# Side-chain preferences of a nanobody on a bacterial transcriptional regulator

The surface covered by the binder was largely helical, with arginines and glutamates set among hydrophobic side chains. It belonged to a transcriptional regulator from Gammaproteobacteria, of which the sequence shown may be a single domain. The binder was a nanobody of 115 residues.

Target sequence: MSLPPLYALRAFEVAARVNSFSKAAEVLNITPGAVSRHVRTLEMWFDCELFKRQGPRVEISEAGRVLAGQLHEGFRSIEWACRAFRSEKPPVAAEGTQYAHHEMVA

Starting nanobody: QVQLQESGGGLVQAGGSLRLSCAVSGIDFSIYDIYWYRQAPGKQRELVAIITDTGKTKYADSAKGRFTISRDNTKNTVYLQMDNLKPEDTAVYYCNASVLFVDYWGQGTQVTVSS

Structure prediction before any mutation:
Amino acid sequence: MSLPPLYALRAFEVAARVNSFSKAAEVLNITPGAVSRHVRTLEMWFDCELFKRQGPRVEISEAGRVLAGQLHEGFRSIEWACRAFRSEKPPVAAEGTQYAHHEMVA
Amino acid sequence: QVQLQESGGGLVQAGGSLRLSCAVSGIDFSIYDIYWYRQAPGKQRELVAIITDTGKTKYADSAKGRFTISRDNTKNTVYLQMDNLKPEDTAVYYCNASVLFVDYWGQGTQVTVSS
């Protein structure tokens, strides 16, 4: 079994945290349409609903909550490992630069 | 505009304690993971600790048992309690707010531990 796209899993995990595609899009610096497509990609891959669509509103499903909880732990482990390995990276946050926003893993 | 402001650094004798704070504004603090890093003169910046948006923590080996990270989402602030300080802990300490590598950095606060 292959993995689903990691960028879709990442977008889903953020959307689950904020329970909003538009807020997740803002955090990830992408469009709400892109967040929606990433979530749809995962729903097709898993053959299950991860968010309930109630008109213009979305709400995470029970399956979505279970998946998001496990992804939360998994991504934190990956992030810790990468950051510990790259500890020499110089700071850029003093200016609130767009560089920090654009260094997201694709 | 996003700001991270570290404070609470200073000069302390070995065996002493300091509590660092990182006040965060301009983002939805409650969804960000917060990291503490430090950089000693002439050394690479190293990771010290993380507290996740849900309050889970992890520490570098150098910090385990002596440092405690905590957060208060009502004050948009993260703390690093540093106990039993050693001269080796002398460094500039930085906070970092992140969602999966979307990062914001503070300016740092100096901690100096005299023998």

All structures and effects on binding described here were computed, and are plausible estimates rather than measurements. Residues are numbered sequentially along each chain, not by an antibody scheme, and belong to the nanobody unless assigned to the target.

At the start, Tyr35, Tyr37, Ser98 and Asp103 made polar contacts with the target's Arg83, while Leu47, Ile50 and Lys58 lay against its Trp80. Of the three binding loops, CDR1 and CDR2 both reached the target's Arg17 and Arg76, and CDR3 extended to its Arg10, Val14 and Val27. Each variant was compared with the parent sequence, meaning the best design up to that point.

## CDR3 and CDR1 along the target helices

The first variant combined Val99→Leu with Asp103→Glu and came out level with the parent sequence in the prediction. In a shifted pose, Leu99 lay against the target's Arg17 instead of its Val14 and Val27, while Glu103 kept the salt bridge to its Arg83. Both replacements lengthened a side chain without altering its chemistry, and gains and losses elsewhere may have cancelled. Neither was retained.

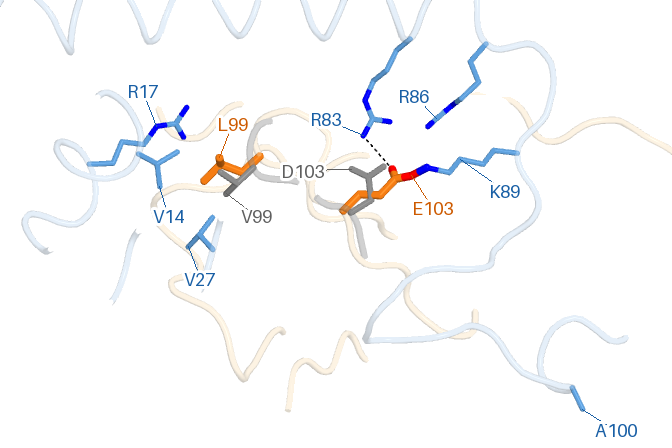
Val99→Leu and Asp103→Glu near the target's Val14, Arg17, Val27 and Arg83, with old side chains in gray, new ones in orange and target residues in blue. Throughout, dashed lines are the polar contacts of just the one model drawn; a bond that most other predictions lack is treated as absent in the text.

Ile34→Met, in CDR1, left predicted affinity essentially unchanged. Neither side chain made steady contact with the target, which may explain why one hydrophobic residue could stand in for another. Ile34 stayed.

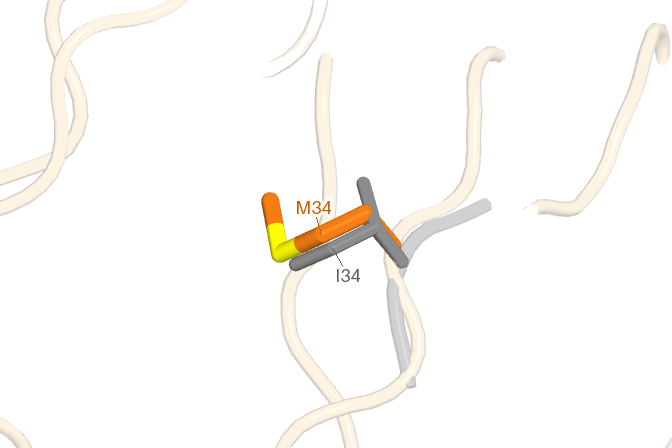
Ile34→Met, with no target residue near enough to be drawn.

With Tyr35→Thr and Asp53→Glu together, predicted affinity was lower, and the model could not place the nanobody reliably. Tyr35 had packed against the target's Glu79 and Arg83 and hydrogen-bonded to the latter, while Asp53 had formed salt bridges with its Arg17 and Arg76. Threonine lacks tyrosine's reach and glutamate holds its charge farther out than aspartate, so either could have been responsible.

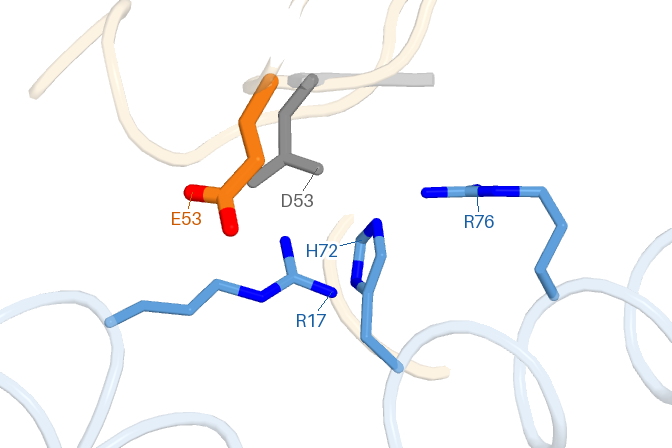
Asp53→Glu beside the target's Arg17, His72 and Arg76.

## The CDR3 loop

Val99→Thr came out far behind in the prediction, with no dependable pose. Threonine has nearly the shape of valine but carries a hydroxyl in place of a methyl group. Since Val99 had rested on the target's Val14 and Val27, a polar group was probably ill suited to this hydrophobic patch.

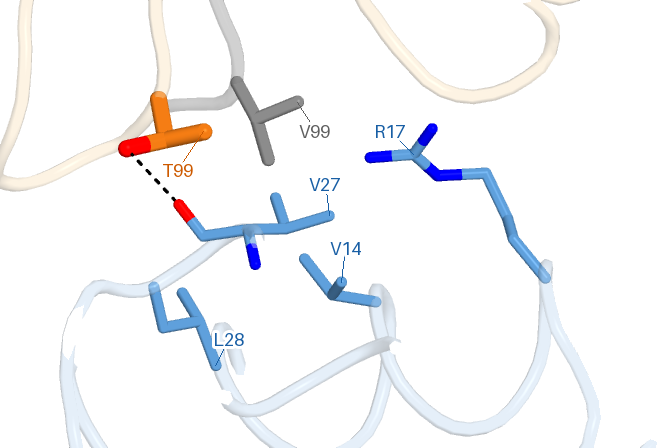
Val99→Thr near the target's Val14, Arg17, Val27 and Leu28.

Val99→Tyr also lowered predicted affinity, though less severely, and again left the pose uncertain. A bulky ring with a polar tip may have fitted poorly against the target's valines. Together with the tolerance of leucine in the earlier pair, this suggested a preference for an aliphatic side chain.

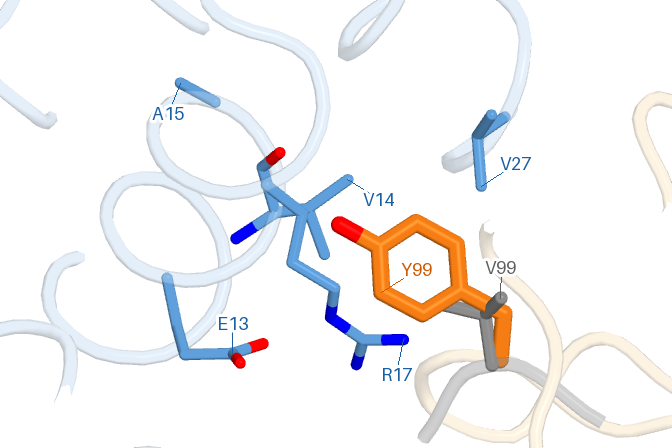
Val99→Tyr, overlaid on the parent's pose, near the target's Glu13, Val14, Arg17 and Val27.

For the pair Ser98→Arg and Phe101→Tyr, predicted affinity was much lower, and no trustworthy complex emerged. Ser98 had hydrogen-bonded to the target's Glu79 and Arg83, and Phe101 had packed against these and its Cys82. Arginine would bring bulk and positive charge close to that Arg83, and tyrosine would add a hydroxyl to a packed ring, but their effects could not be separated.

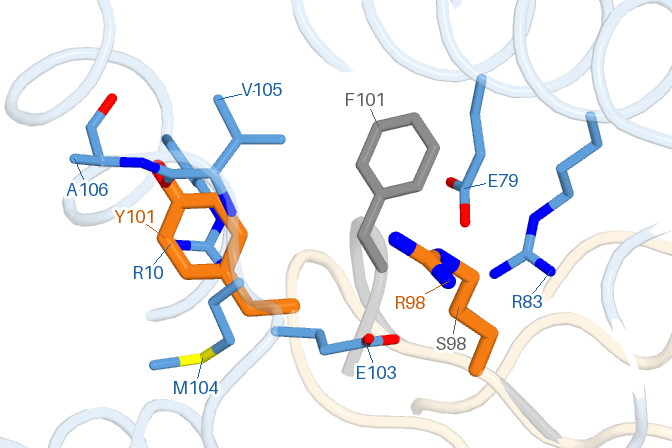
Ser98→Arg and Phe101→Tyr, overlaid on the parent's pose, near the target's Arg10, Glu79 and Arg83.

Leu100→Ala came out ahead in the prediction and entered the parent sequence. Alanine gave up leucine's packing against the target's Arg10 and Phe75 but preserved the backbone hydrogen bond to Arg10. The pose shifted, bringing Ile31 and Val99 against the target's Arg17 and costing Asp53 its salt bridge to the target's Arg76. The smaller side chain may have let the loop settle more comfortably.

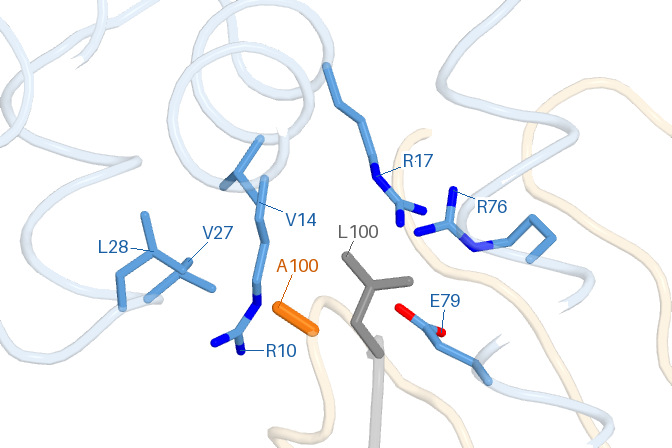
Leu100→Ala near the target's Arg10, Val14, Val27 and Glu79.

On this new background, Asp103→Glu alone gave a lower predicted affinity. The salt bridge to the target's Arg83 survived, but the nanobody moved, and Tyr35 lost its hydrogen bond to that arginine. Contacts of Ile31 and Leu47 disappeared too. The longer acid may have needed a different pose to pair with the arginine, a cost perhaps masked earlier by Leu99 or the different background.

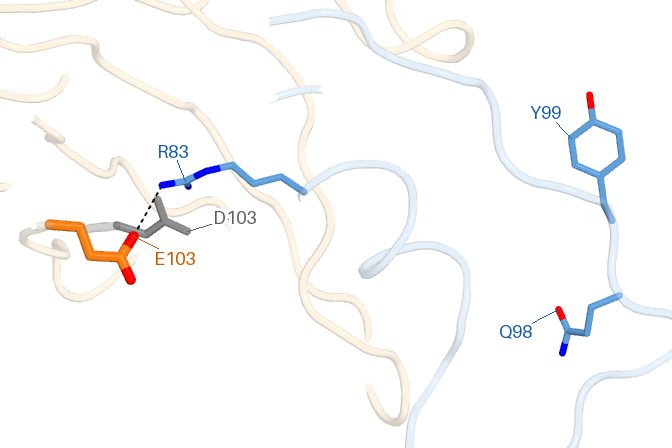
Asp103→Glu beside the target's Arg83, Gln98 and Tyr99.

## CDR2 and the CDR1 tyrosine

Thr54→Pro put the variant far behind in the prediction. Proline packed against the target's His72, which threonine had only grazed, but the pose changed: Ile31 and Asp53 no longer packed on the target's Arg17, and Ala100 lost its bond to the target's Arg10. Proline restricts the backbone and lacks an amide hydrogen, so it may have distorted CDR2.

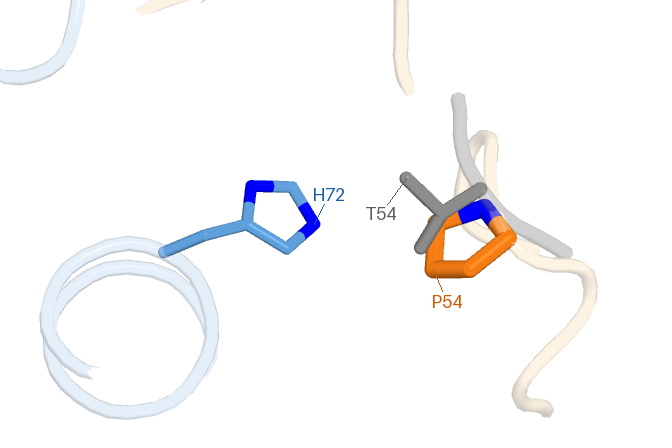
Thr54→Pro next to the target's His72.

Predicted affinity fell steeply with Tyr35→Ser, and the nanobody's placement became uncertain. Tyrosine had offered the target's Arg83 both a ring to lie against and a hydrogen bond. Serine retains a hydroxyl, but probably holds it too close to the backbone to serve.

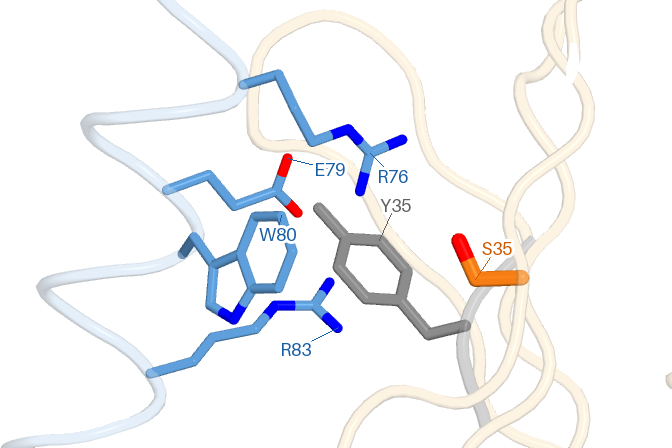
Tyr35→Ser among the target's Arg76, Glu79, Trp80 and Arg83.

Tyr35→Gln likewise came out far behind in the prediction. Glutamine still touched the target's Arg83 but made no hydrogen bond to it, and in the altered pose Tyr37 lost its bond to the same residue. Like serine and threonine, glutamine is polar without being aromatic, which suggested that the ring and its outlying hydroxyl mattered together.

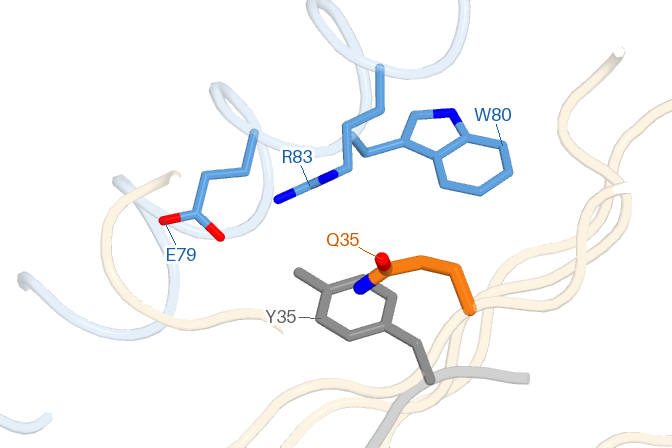
Tyr35→Gln beside the target's Glu79, Trp80 and Arg83.

## CDR3 beside the target's Val27

Val102→Ser raised predicted affinity and was carried forward. Serine touched the target's Val27 as valine had, while a shift in pose gave Ser98 a backbone hydrogen bond to the target's Arg17 and removed Asp53's packing there. The local contact did not explain the gain, although a small, unbranched residue may have allowed a more favorable loop shape.

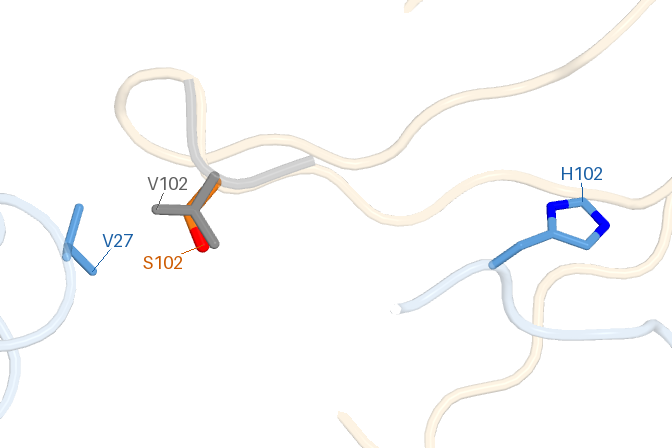
Val102→Ser near the target's Val27 and His102.

When Ala100→Leu was combined with Ser102→Thr, predicted affinity was much lower. The restored leucine packed against the target's Arg10 and Val14, but threonine scarcely reached its Val27, and Ser98 lost the bond to its Arg17. Both replacements added bulk where smaller residues had been favored, so either or both may have displaced the loop.

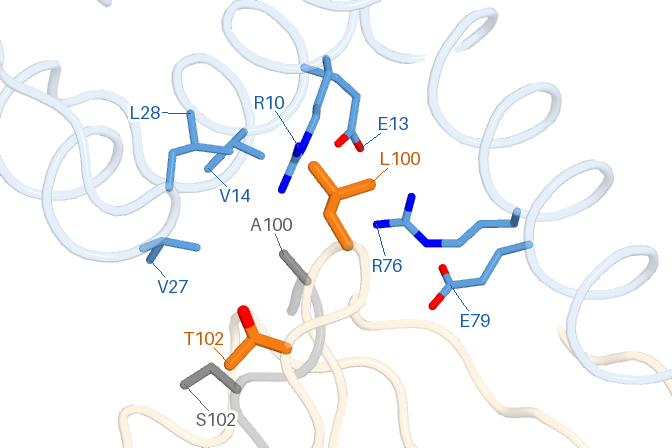
Ala100→Leu and Ser102→Thr near the target's Arg10, Val14, Val27 and Glu79.

## The helix bearing the target's His72 and Trp80

Lys58→Phe came out behind in the prediction. Both side chains packed against the target's Trp80, so the contacts offered no clear explanation. Lysine can lay its flexible chain along an indole ring while keeping its charge solvated, which a rigid phenyl group cannot reproduce.

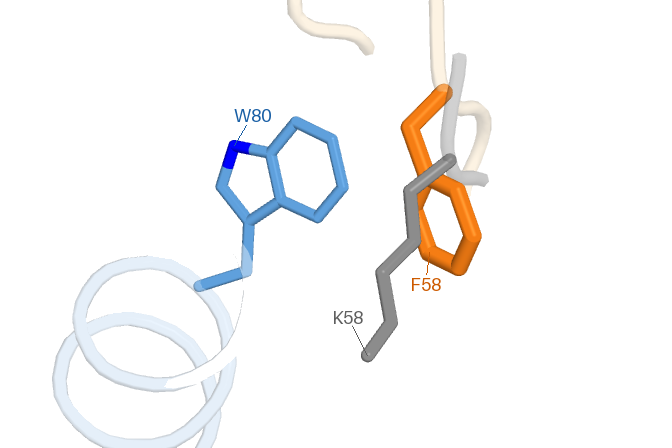
Lys58→Phe against the target's Trp80.

Ile31→Asn and Thr54→Tyr together came out ahead in the prediction, and both joined the parent sequence. Asn31 kept isoleucine's backbone hydrogen bond to the target's Arg17 and its packing on the target's Val18. Where threonine had touched only the target's His72, Tyr54 also covered its Glu73 and Arg76 and hydrogen-bonded to the Glu73 backbone. The pose shifted, and Trp105 met the target's Tyr99. The tyrosine's wider reach was a plausible source of the gain, but neither replacement was tested alone.

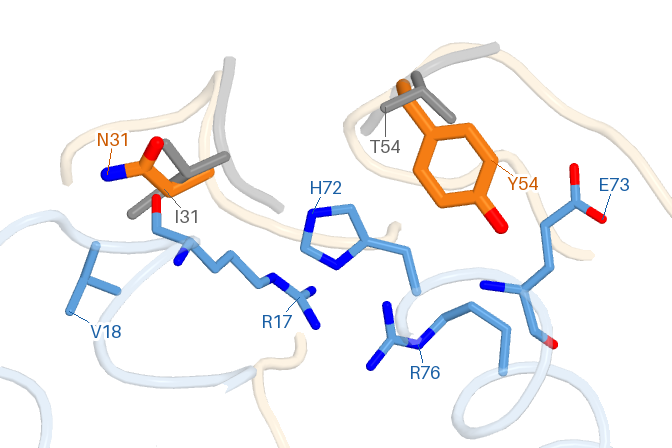
Ile31→Asn and Thr54→Tyr with the target's Arg17, Val18, His72, Glu73 and Arg76.

## Around the target's Arg83 and Trp80

Predicted affinity was lower for Asp103→Val. Aspartate had formed a salt bridge with the target's Arg83 and a backbone hydrogen bond with its His102, whereas valine engaged its Glu103 and Val105. The nanobody's first residues also met the target's C-terminal region, while Ala100 lost its bond to the target's Arg10. These new contacts apparently did not compensate for the lost interactions, including the charge pair.

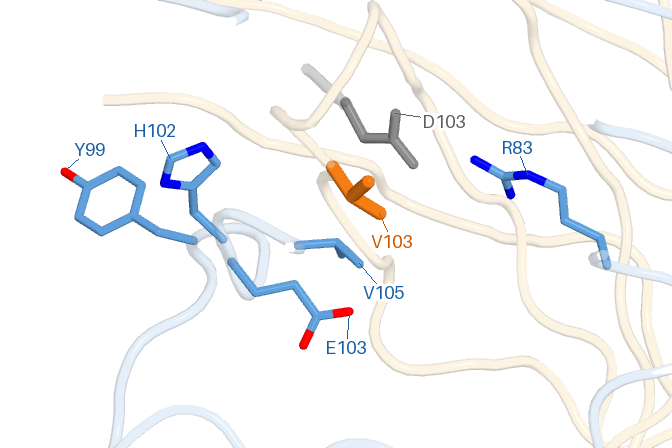
Asp103→Val near the target's Arg83, His102, Glu103 and Val105.

The variant carrying Ile50→Val and Lys58→Thr fell behind in the prediction. Both positions still touched the target's Trp80, although Trp105 no longer packed on its Tyr99. The shorter side chains may have covered the tryptophan less fully, but the loss could not be assigned to either one.

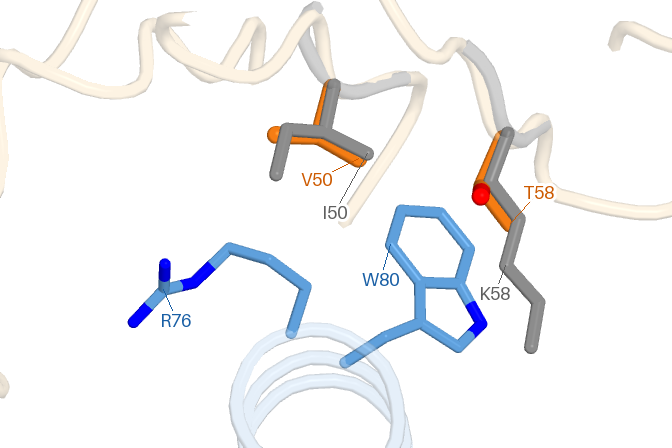
Ile50→Val and Lys58→Thr beside the target's Arg76 and Trp80.

Ala100→Leu with Asp103→Tyr gave a much lower predicted affinity and no reliable pose. Ala100 had bonded to the target's Arg10 through its backbone, and Asp103 had paired with the target's Arg83. The variant restored bulk at one position and removed the charge at the other, and both may have contributed.

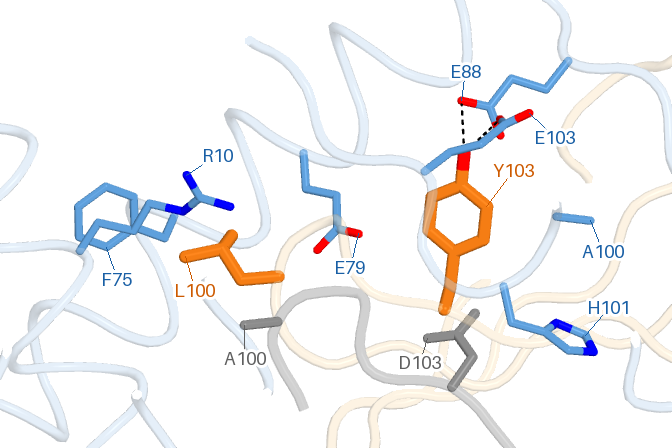
Ala100→Leu and Asp103→Tyr near the target's Arg10, Phe75, Glu79 and Glu88.

## The resulting interface

The best design overall carried Ile31→Asn, Thr54→Tyr, Leu100→Ala and Val102→Ser. It came out far ahead of the starting nanobody in the prediction, and its interface was modelled with confidence.

Final nanobody: QVQLQESGGGLVQAGGSLRLSCAVSGIDFSNYDIYWYRQAPGKQRELVAIITDYGKTKYADSAKGRFTISRDNTKNTVYLQMDNLKPEDTAVYYCNASVAFSDYWGQGTQVTVSS

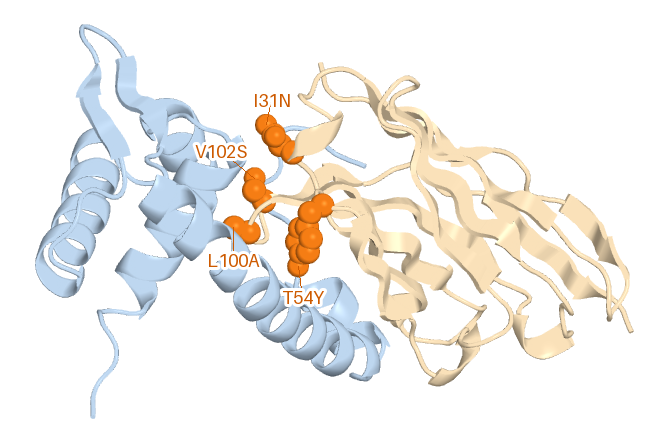
The whole final complex, with the target in pale blue, the nanobody in pale orange and the side chains that differ from the start as orange spheres.

## What the target asked of a binder

The predictions favored an interface centered on the target's Arg83, with tyrosine at nanobody position 35 and the short acid aspartate at 103. Tyr37, Ser98 and Phe101 completed this cluster, though none was varied alone. The target's Trp80 was best served by Ile50 and Lys58, alongside the unvaried Leu47. Asp33 and Asp53 paired with the target's Arg17, and Lys56 with its Glu73.

In CDR3, the predictions favored an aliphatic residue at 99, facing the target's Val27, and small residues at 100 and 102, where the gains seemed to come from how the loop sat. In CDR2, they favored tyrosine at 54 along the target's His72, Glu73 and Arg76, at least in company with Asn31.

They argued against small or flexible polar residues at 35, proline at 54, phenylalanine at 58, threonine or tyrosine at 99, leucine at 100, and lengthening or removing the acid at 103. An added local contact was no guarantee of higher predicted affinity, particularly when the nanobody shifted and lost its hydrogen bonds to the target's arginines.